Biochemist: A phenylalanine sits on the beta sheet of our target, an RRM domain-containing protein from rosids, facing an antibody Fv. Numbering runs sequentially along each chain.

The target is: MPPSAPIAAPSSYVPVQNVKDNPPCNTLFIGNLGENINEEELRSLLSAQPGFKQMKILRQERHTVCFIEFEDVNSATNVHHNLQGAVIPSSGSVGMRIQYPF

The starting Fv is: VH: EVQLQQSGAELVKPGASVKLSCKASGYTLTDYTLYWVKQRPGQGPEWIGEIFPSSGKTKFNEKFKSKATLTVDKSSSTAYIQLSSLTSEDSAVYYCSSYRIGEDTGELEDYWGQGTTLTVSS VL: DVVMTQTPKFLLVSAGDRVTITCKASQSNINLYAWYQQKPGQSPKLLIYYVKNRHTGVPDRFTGSGYGTDFTFTISAVQAEDLAVYFCQQFFSTPYTFGGGTKLEIK

In silico complex, binder last:
């Protein structure tokens, strides 16, 4: 069927549980995307972020995760703060957990 | 204890087919992606392909797409690779591996079988 | 396919030596690289993932570094039990390709 409409902003935000994080870098790991996350929705949101360079969406057996690279640390840090806990239509009311992977 | 127990060594003739097994215990097979690797002596491993055990969906290295068939029997927690039209080029050690990237922290979990030696000889 | 060019292919060193192994990827991969150790007669063992993250239980003497397409694996002071073949791998795009390996021998 046709993909969901592109999105430029989250539908809402929810608190996400704090976990240990690594020092800031230009790459982010994004988990807690929901079992039925739509890859086109996720890509449209993330690729529109300032400084976006490339991304890898990894669909696994039970869940999908995403790695995303930015041109610089500041761009990654802005997304780390601004999209923390973000909910998109296909995420099933769960908020993104965003961490520095390295 | 987590274990991937692979079937024993095989000696087969060219042109035959063989089916190698990889039995999982100590963890839930359907929570992980399972893949197969071919390793010839003195060479780096080659990724053959992977299977999602619950759905049976597969992805293949194009090099192996017509050579290998991947399946899983969920009730016995056993994955299989079938290799067809065997030639001496298929002689290698074959490994299965389960892996998962955790959705909380992105940590990589992996488990490896001990390998199965396949010898294709006239 | 992403080609992983691993060098050197062979190292003969003394215990306590510093070892450096490099891999070059044919394209950038968001640092989705791993390093494996394979001791004689054993399956590969994951040592490092995401370029520099040490897997659980891996000693501090094993380190990784790099960015973009050039990645380095270092053993700061080689021990006798480090005799193995070492491989890099990219897991950004399928097929998930490995380097050709580096055989490390201790004299």

Structural biologist: The structures and binding changes here are all computed, with nothing measured at the bench.

Biochemist: Heavy-chain Phe52 grazes target Arg59 and Glu61, heavy-chain Tyr99 has no lasting contact, and light-chain Lys52 rests on target Phe102. Would you expect heavy-chain Phe52Asn/Tyr99Gln with light-chain Lys52Ile to loosen the hold?

Structural biologist: Yes, it is predicted to loosen. The new asparagine meets target Glu61 and the isoleucine keeps Phe102, but heavy-chain Ile101 slips off Phe67, that sheet phenylalanine. Removing two aromatics may unsettle the heavy-chain loops. We build only on improvements, so the starting Fv remains the parent sequence.

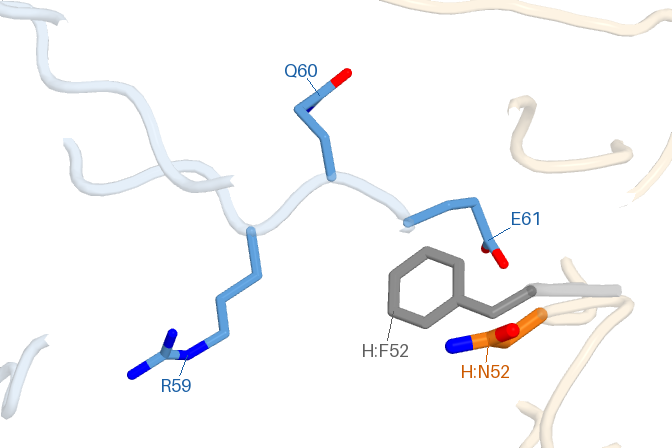
Heavy-chain Phe52Asn, with the old side chain gray, the new one orange, and target Arg59, Gln60 and Glu61 blue. Throughout, dashed lines are the polar contacts of just the one model drawn; the discussion ignores those that don't recur across predictions.

Biochemist: Heavy-chain Ser54 and Arg100 touch target Glu61 and His63 respectively, while light-chain Ile30 nestles among target Gln54, Met55, Lys56, Phe67 and Glu69. Is heavy-chain Ser54Lys/Arg100Thr with light-chain Ile30Gln predicted to bind more strongly?

Structural biologist: No, it is predicted to bind more weakly. The new threonine and glutamine both make hydrogen bonds, but heavy-chain Thr30 loses its bonds to target Arg62. A polar amide may suit the isoleucine's niche poorly, though no substitution is isolated.

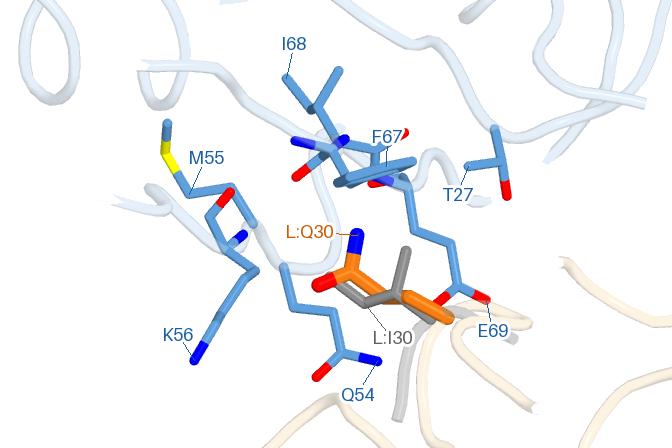
Light-chain Ile30Gln among target Gln54, Met55, Lys56, Phe67 and Glu69.

Biochemist: Heavy-chain Glu103, in CDR-H3, lies against target His63. Is Glu103His modelled as a stronger or weaker binder than the parent sequence?

Structural biologist: Neither; the predictions are equivalent. Histidine keeps that contact and adds a backbone hydrogen bond with target Asn32, perhaps offset by neighboring binder residues losing contacts with His63.

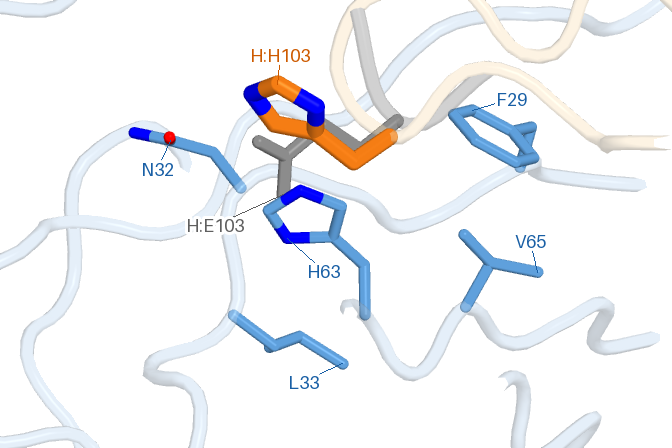
Heavy-chain Glu103His near target Asn32 and His63.

Biochemist: Heavy-chain Asp31 forms a salt bridge with target Arg62. In CDR-H3, Ile101 covers target Val65 and Phe67, and Glu103 meets His63. Is heavy-chain Asp31Gln/Ile101Tyr/Glu103Tyr worth it?

Structural biologist: Probably not; predicted binding falls sharply. The salt bridge goes, although the tyrosines reach target Leu58 and Asn32. Two large rings may crowd CDR-H3, but the blame cannot be apportioned.

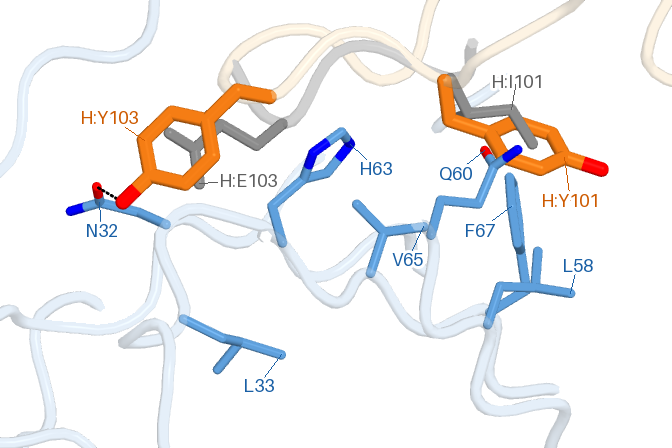
Heavy-chain Ile101Tyr/Glu103Tyr with target Asn32, Leu58, His63, Val65 and Phe67.

Biochemist: Light-chain Ser93, in CDR-L3, only brushes target Lys56. Does predicted binding rise after Ser93Phe?

Structural biologist: No, the prediction stays flat. The ring finds no steady partner on the target, which probably explains why it adds nothing.

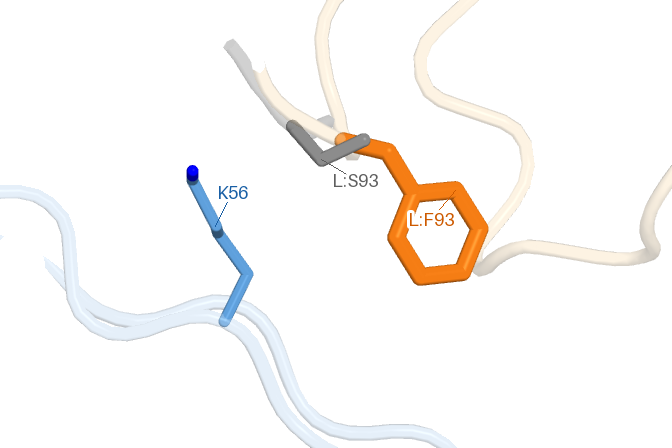
Light-chain Ser93Phe with target Lys56.

Biochemist: Heavy-chain Arg100 leans on target His63. Which way does Arg100Ile move predicted binding?

Structural biologist: Neither way. Isoleucine also leans on His63, suggesting that this contact needs no positive charge.

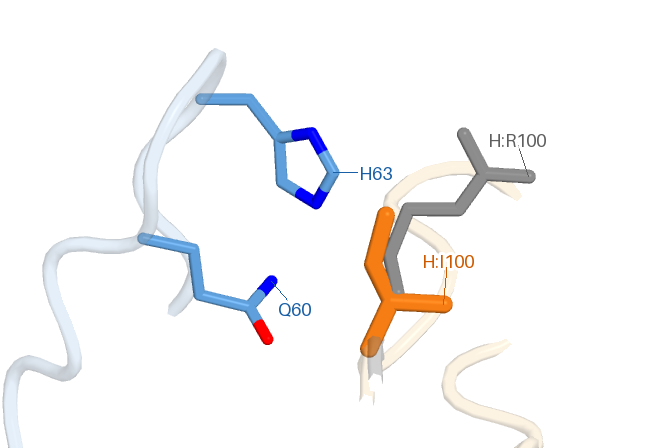
Heavy-chain Arg100Ile near target Gln60 and His63.

Biochemist: Heavy-chain Pro53 skims target Glu61. Light-chain Tyr50 contacts target Phe67 and Phe102, and light-chain Asn53 hydrogen-bonds to the target's Pro101 backbone. Would you expect heavy-chain Pro53Gly with light-chain Tyr50Phe/Asn53Thr to loosen the hold?

Structural biologist: No, the modelled hold is about the same. Phenylalanine keeps both aromatic partners, so the hydroxyl seems dispensable. Hydrogen bonds to target Pro101 and Arg62 disappear, while light-chain Tyr96 gains one to target Lys56.

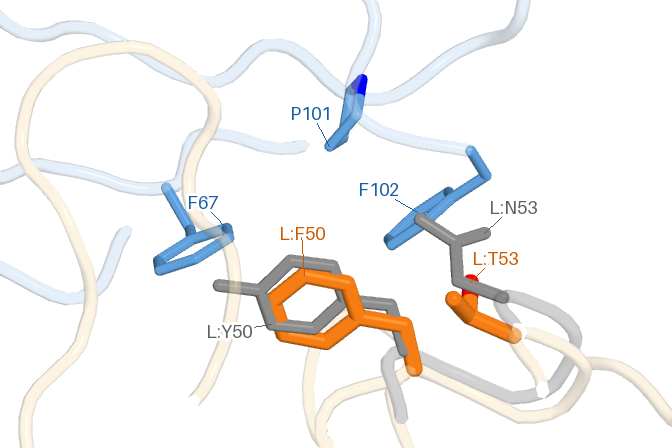
Light-chain Tyr50Phe/Asn53Thr with target Phe67, Pro101 and Phe102.

Biochemist: Heavy-chain Asp31Glu keeps the charge that pairs with target Arg62. Is this mutant predicted to bind more strongly?

Structural biologist: No, it appears comparable. The longer glutamate only grazes Arg62 and loses the salt bridge, so that pairing probably contributes little.

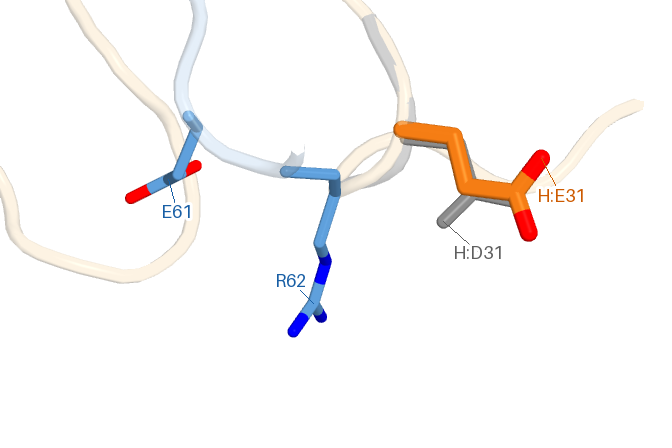
Heavy-chain Asp31Glu near target Glu61 and Arg62.

Biochemist: Heavy-chain Glu103Asp shortens the acid lying against target His63. Does that make a stronger or a weaker predicted binder?

Structural biologist: A stronger one, and it becomes the parent sequence. Aspartate fits against target Gly31 and His63, hydrogen-bonds to the Asn32 backbone, and bonds to His63 through its own backbone. The shorter side chain likely places its carboxylate at a better distance from the target's main chain.

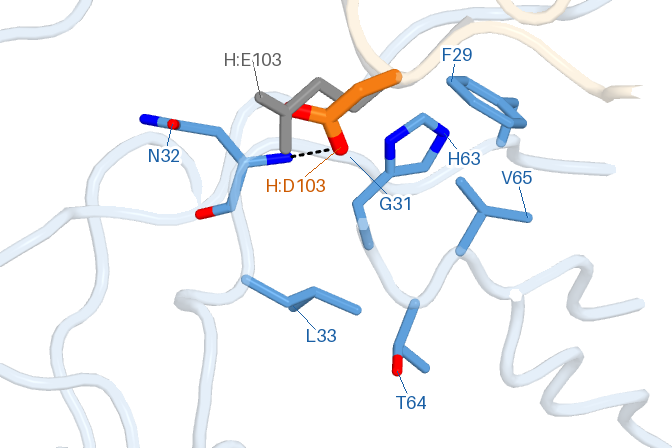
Heavy-chain Glu103Asp with target Gly31, Asn32 and His63.

Biochemist: Light-chain Ser28 hydrogen-bonds to target Gln54, while light-chain Asn31 and Lys52 touch target Phe102. Is Ser28Thr/Asn31Trp/Lys52Tyr worthwhile?

Structural biologist: Not for binding; no change is expected. Tryptophan spreads over target Thr27, Phe67, Pro101 and Phe102, and tyrosine keeps Phe102, but threonine lets go of Gln54. Gain and loss may cancel.

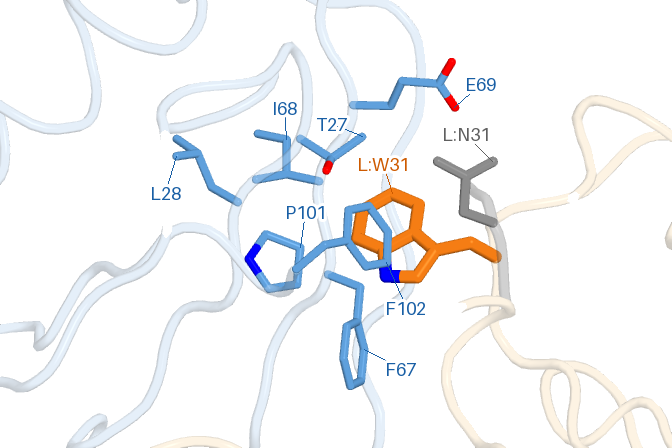
Light-chain Asn31Trp with target Thr27, Phe67, Pro101 and Phe102.

Biochemist: Heavy-chain Asp104 makes a salt bridge with target Arg97, light-chain Ile30 sits by target Met55 and Phe67, and light-chain Phe92 lies along target Lys56. Does predicted binding rise after heavy-chain Asp104Asn with light-chain Ile30Leu/Phe92Tyr?

Structural biologist: No, it stays level. Asparagine hydrogen-bonds to Arg97, while leucine and tyrosine keep their predecessors' partners. These conservative substitutions seem to do much the same jobs.

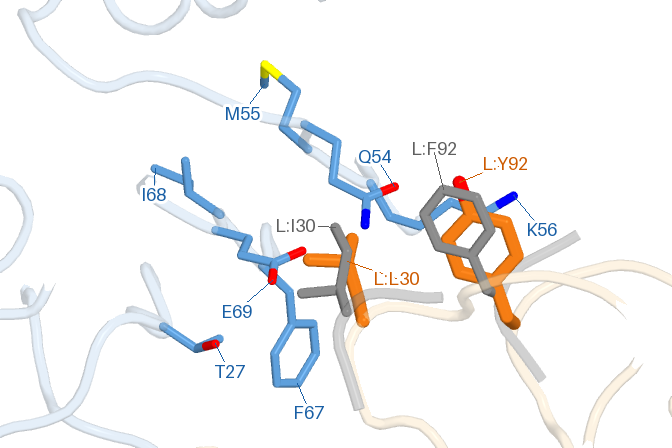
Light-chain Ile30Leu/Phe92Tyr with target Gln54, Met55, Lys56 and Phe67.

Biochemist: Light-chain Asn53 bonds to the target's Pro101 backbone. In which direction does Asn53Thr alone shift binding?

Structural biologist: No shift is predicted. Threonine loses the hydrogen bond and merely brushes Pro101; water may satisfy that backbone about as well.

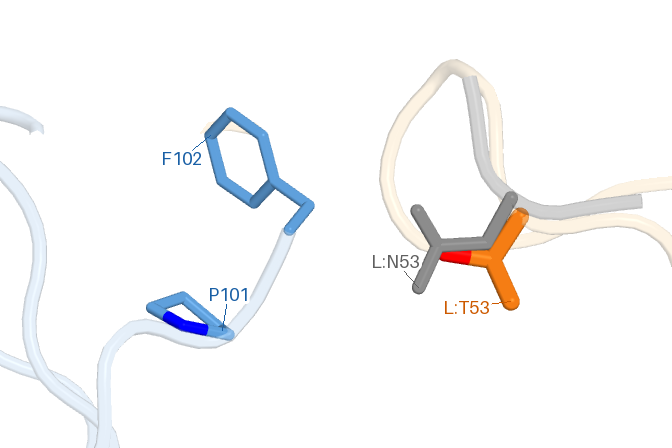
Light-chain Asn53Thr near target Pro101 and Phe102.

Biochemist: Light-chain Tyr50, in CDR-L2, spans target Phe67 and Phe102. Would you expect Tyr50Trp to loosen the hold?

Structural biologist: No, the computed hold is essentially unchanged. Tryptophan touches the same phenylalanines, so there seems to be room for a larger ring but no reward.

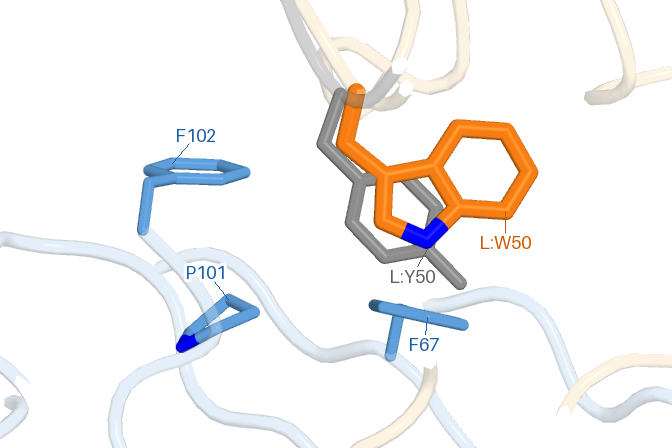
Light-chain Tyr50Trp with target Phe67, Pro101 and Phe102.

Biochemist: Heavy-chain Asp31Tyr removes the CDR-H1 charge paired with target Arg62. Is that mutant predicted to bind more strongly?

Structural biologist: No, it looks similar. Tyrosine rests against Arg62 without a salt bridge, again suggesting that the charge is optional.

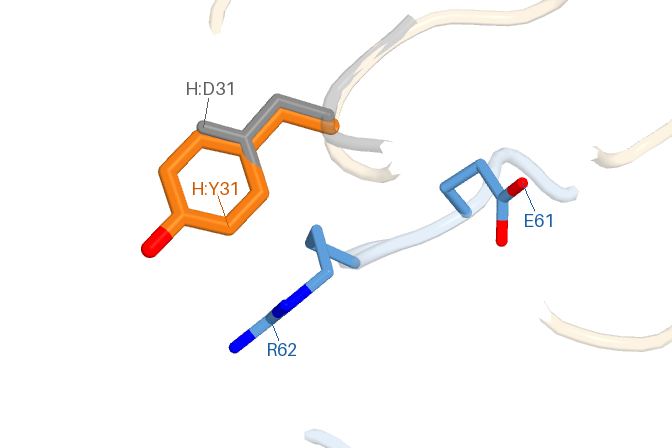
Heavy-chain Asp31Tyr near target Glu61 and Arg62.

Biochemist: Light-chain Tyr50Leu takes away the ring touching target Phe67 and Phe102. Stronger or weaker than the parent sequence?

Structural biologist: Neither; predicted binding is equivalent. Leucine keeps Phe67 and loses Phe102, while light-chain Asn31 gains a hydrogen bond to target Thr27. Nonpolar contact with Phe67 may be enough here.

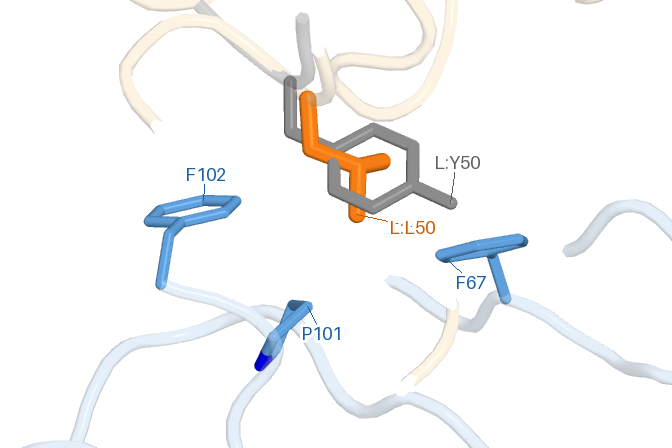
Light-chain Tyr50Leu with target Phe67, Pro101 and Phe102.

Biochemist: Heavy-chain Arg100 contacts target His63, light-chain Asn31 target Phe102, and light-chain Phe92 target Lys56. Is heavy-chain Arg100Asn with light-chain Asn31Ile/Phe92Tyr worth making?

Structural biologist: Probably, yes. A gain is predicted, and this becomes the parent sequence. Isoleucine covers target Thr27, Phe67, Pro101 and Phe102, tyrosine adds a hydrogen bond to target Gln54, and asparagine only skims target Gln60 and His63. Light-chain Tyr67 also gains a bond to target Lys53.

A compact hydrophobic side chain plausibly suits that largely nonpolar patch. Still, tryptophan reaches the same patch in one neutral mutant and Phe92Tyr appears in another, so no single substitution earns the credit.

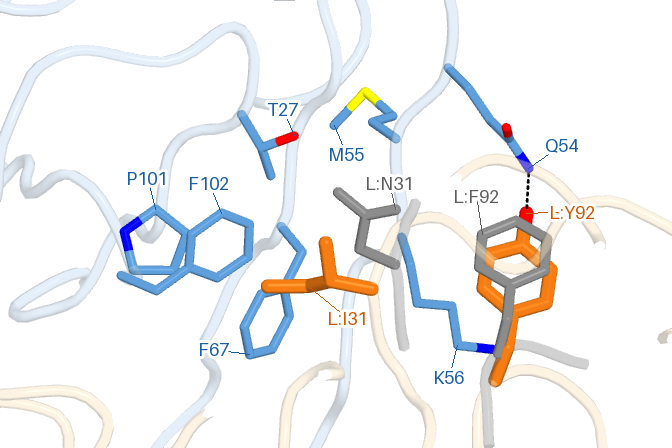
Light-chain Asn31Ile/Phe92Tyr with target Thr27, Gln54, Lys56, Phe67 and Phe102.

Biochemist: Heavy-chain Asp104 now only grazes target Arg97 and Gln99. Does predicted binding rise after Asp104Ala?

Structural biologist: No, it holds steady. Alanine lightly touches those residues and target Phe29. With the salt bridge already absent, there is probably little to lose.

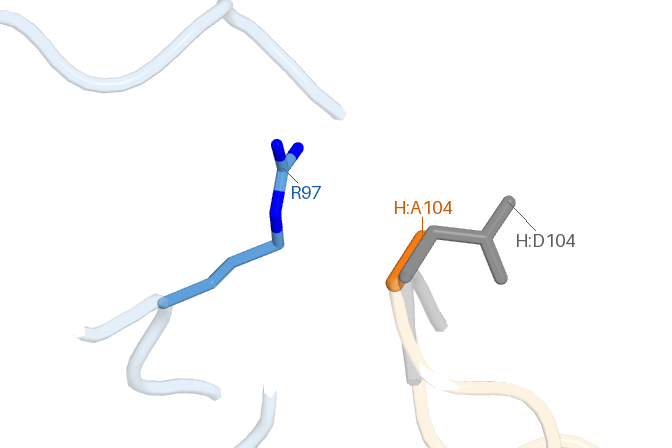
Heavy-chain Asp104Ala near target Arg97.

Biochemist: Heavy-chain Leu29 has no stable target contact, heavy-chain Gly102 brushes target Phe29, His63 and Val65, and light-chain Asn53 still bonds to target Pro101. Which way does heavy-chain Leu29Phe/Gly102Ser with light-chain Asn53Thr move binding?

Structural biologist: Neither way, by prediction. The new phenylalanine finds no partner and serine makes the same light contacts as glycine. The Pro101 bond goes, and heavy-chain Ile101 leaves target Val65; the contacts do not explain why that is tolerated.

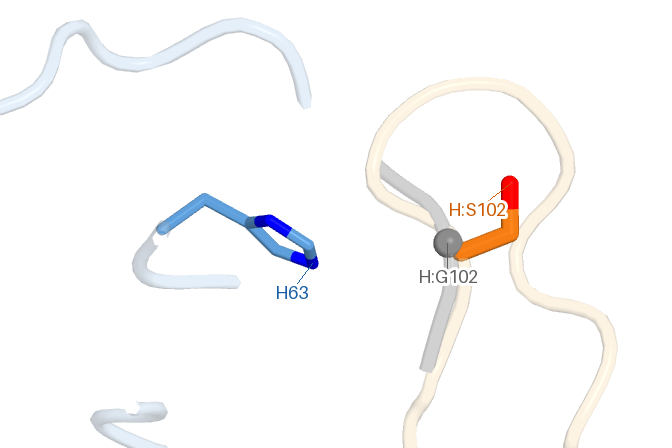
Heavy-chain Gly102Ser near target His63.

Biochemist: Which design comes out best overall?

Structural biologist: The one carrying heavy-chain Arg100Asn/Glu103Asp and light-chain Asn31Ile/Phe92Tyr. It is predicted to bind far better than the starting Fv, with a confidently modelled interface.

Its sequence is: VH: EVQLQQSGAELVKPGASVKLSCKASGYTLTDYTLYWVKQRPGQGPEWIGEIFPSSGKTKFNEKFKSKATLTVDKSSSTAYIQLSSLTSEDSAVYYCSSYNIGDDTGELEDYWGQGTTLTVSS VL: DVVMTQTPKFLLVSAGDRVTITCKASQSNIILYAWYQQKPGQSPKLLIYYVKNRHTGVPDRFTGSGYGTDFTFTISAVQAEDLAVYFCQQFYSTPYTFGGGTKLEIK

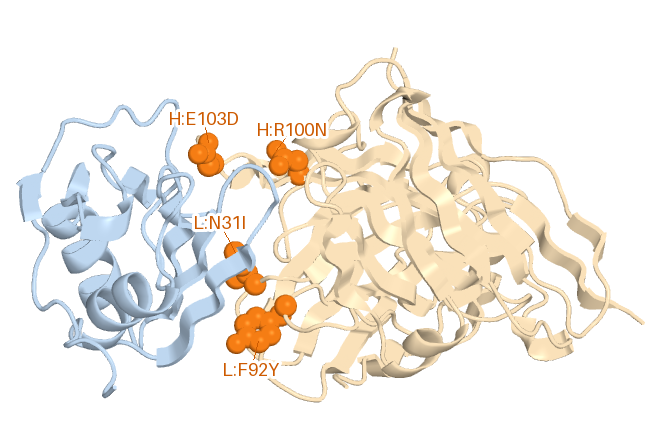
The final complex, with the target pale blue, the binder pale orange, and side chains that differ from the start as orange spheres.

Biochemist: So what does this target want from a binder?

Structural biologist: The predictions favor nonpolar cover around target Phe67, supplied by heavy-chain Ile101 and light-chain Ile30, Ile31, Leu32 and Tyr50, with Ile31 extending to target Pro101 and Phe102. Light-chain position 50 accepts other aromatics or leucine.

Around that center they favor well-placed polar groups. The clearest is the short aspartate at heavy-chain 103, beside target Asn32 and His63, the only substitution that improves predicted binding on its own. Light-chain Ser28 and Tyr92 hydrogen-bond to target Gln54, while CDR-H1 and CDR-H2 hold the target's Glu61 and Arg62 loop.

Charges at heavy-chain 31, 100 and 104 appear optional, as does the hydrogen bond from light-chain Asn53. The warnings all come from combined substitutions, so they are tentative: the predictions disfavor mutants with paired tyrosines at heavy-chain 101 and 103, glutamine at light-chain 30, or polar replacements for heavy-chain Phe52 and Tyr99.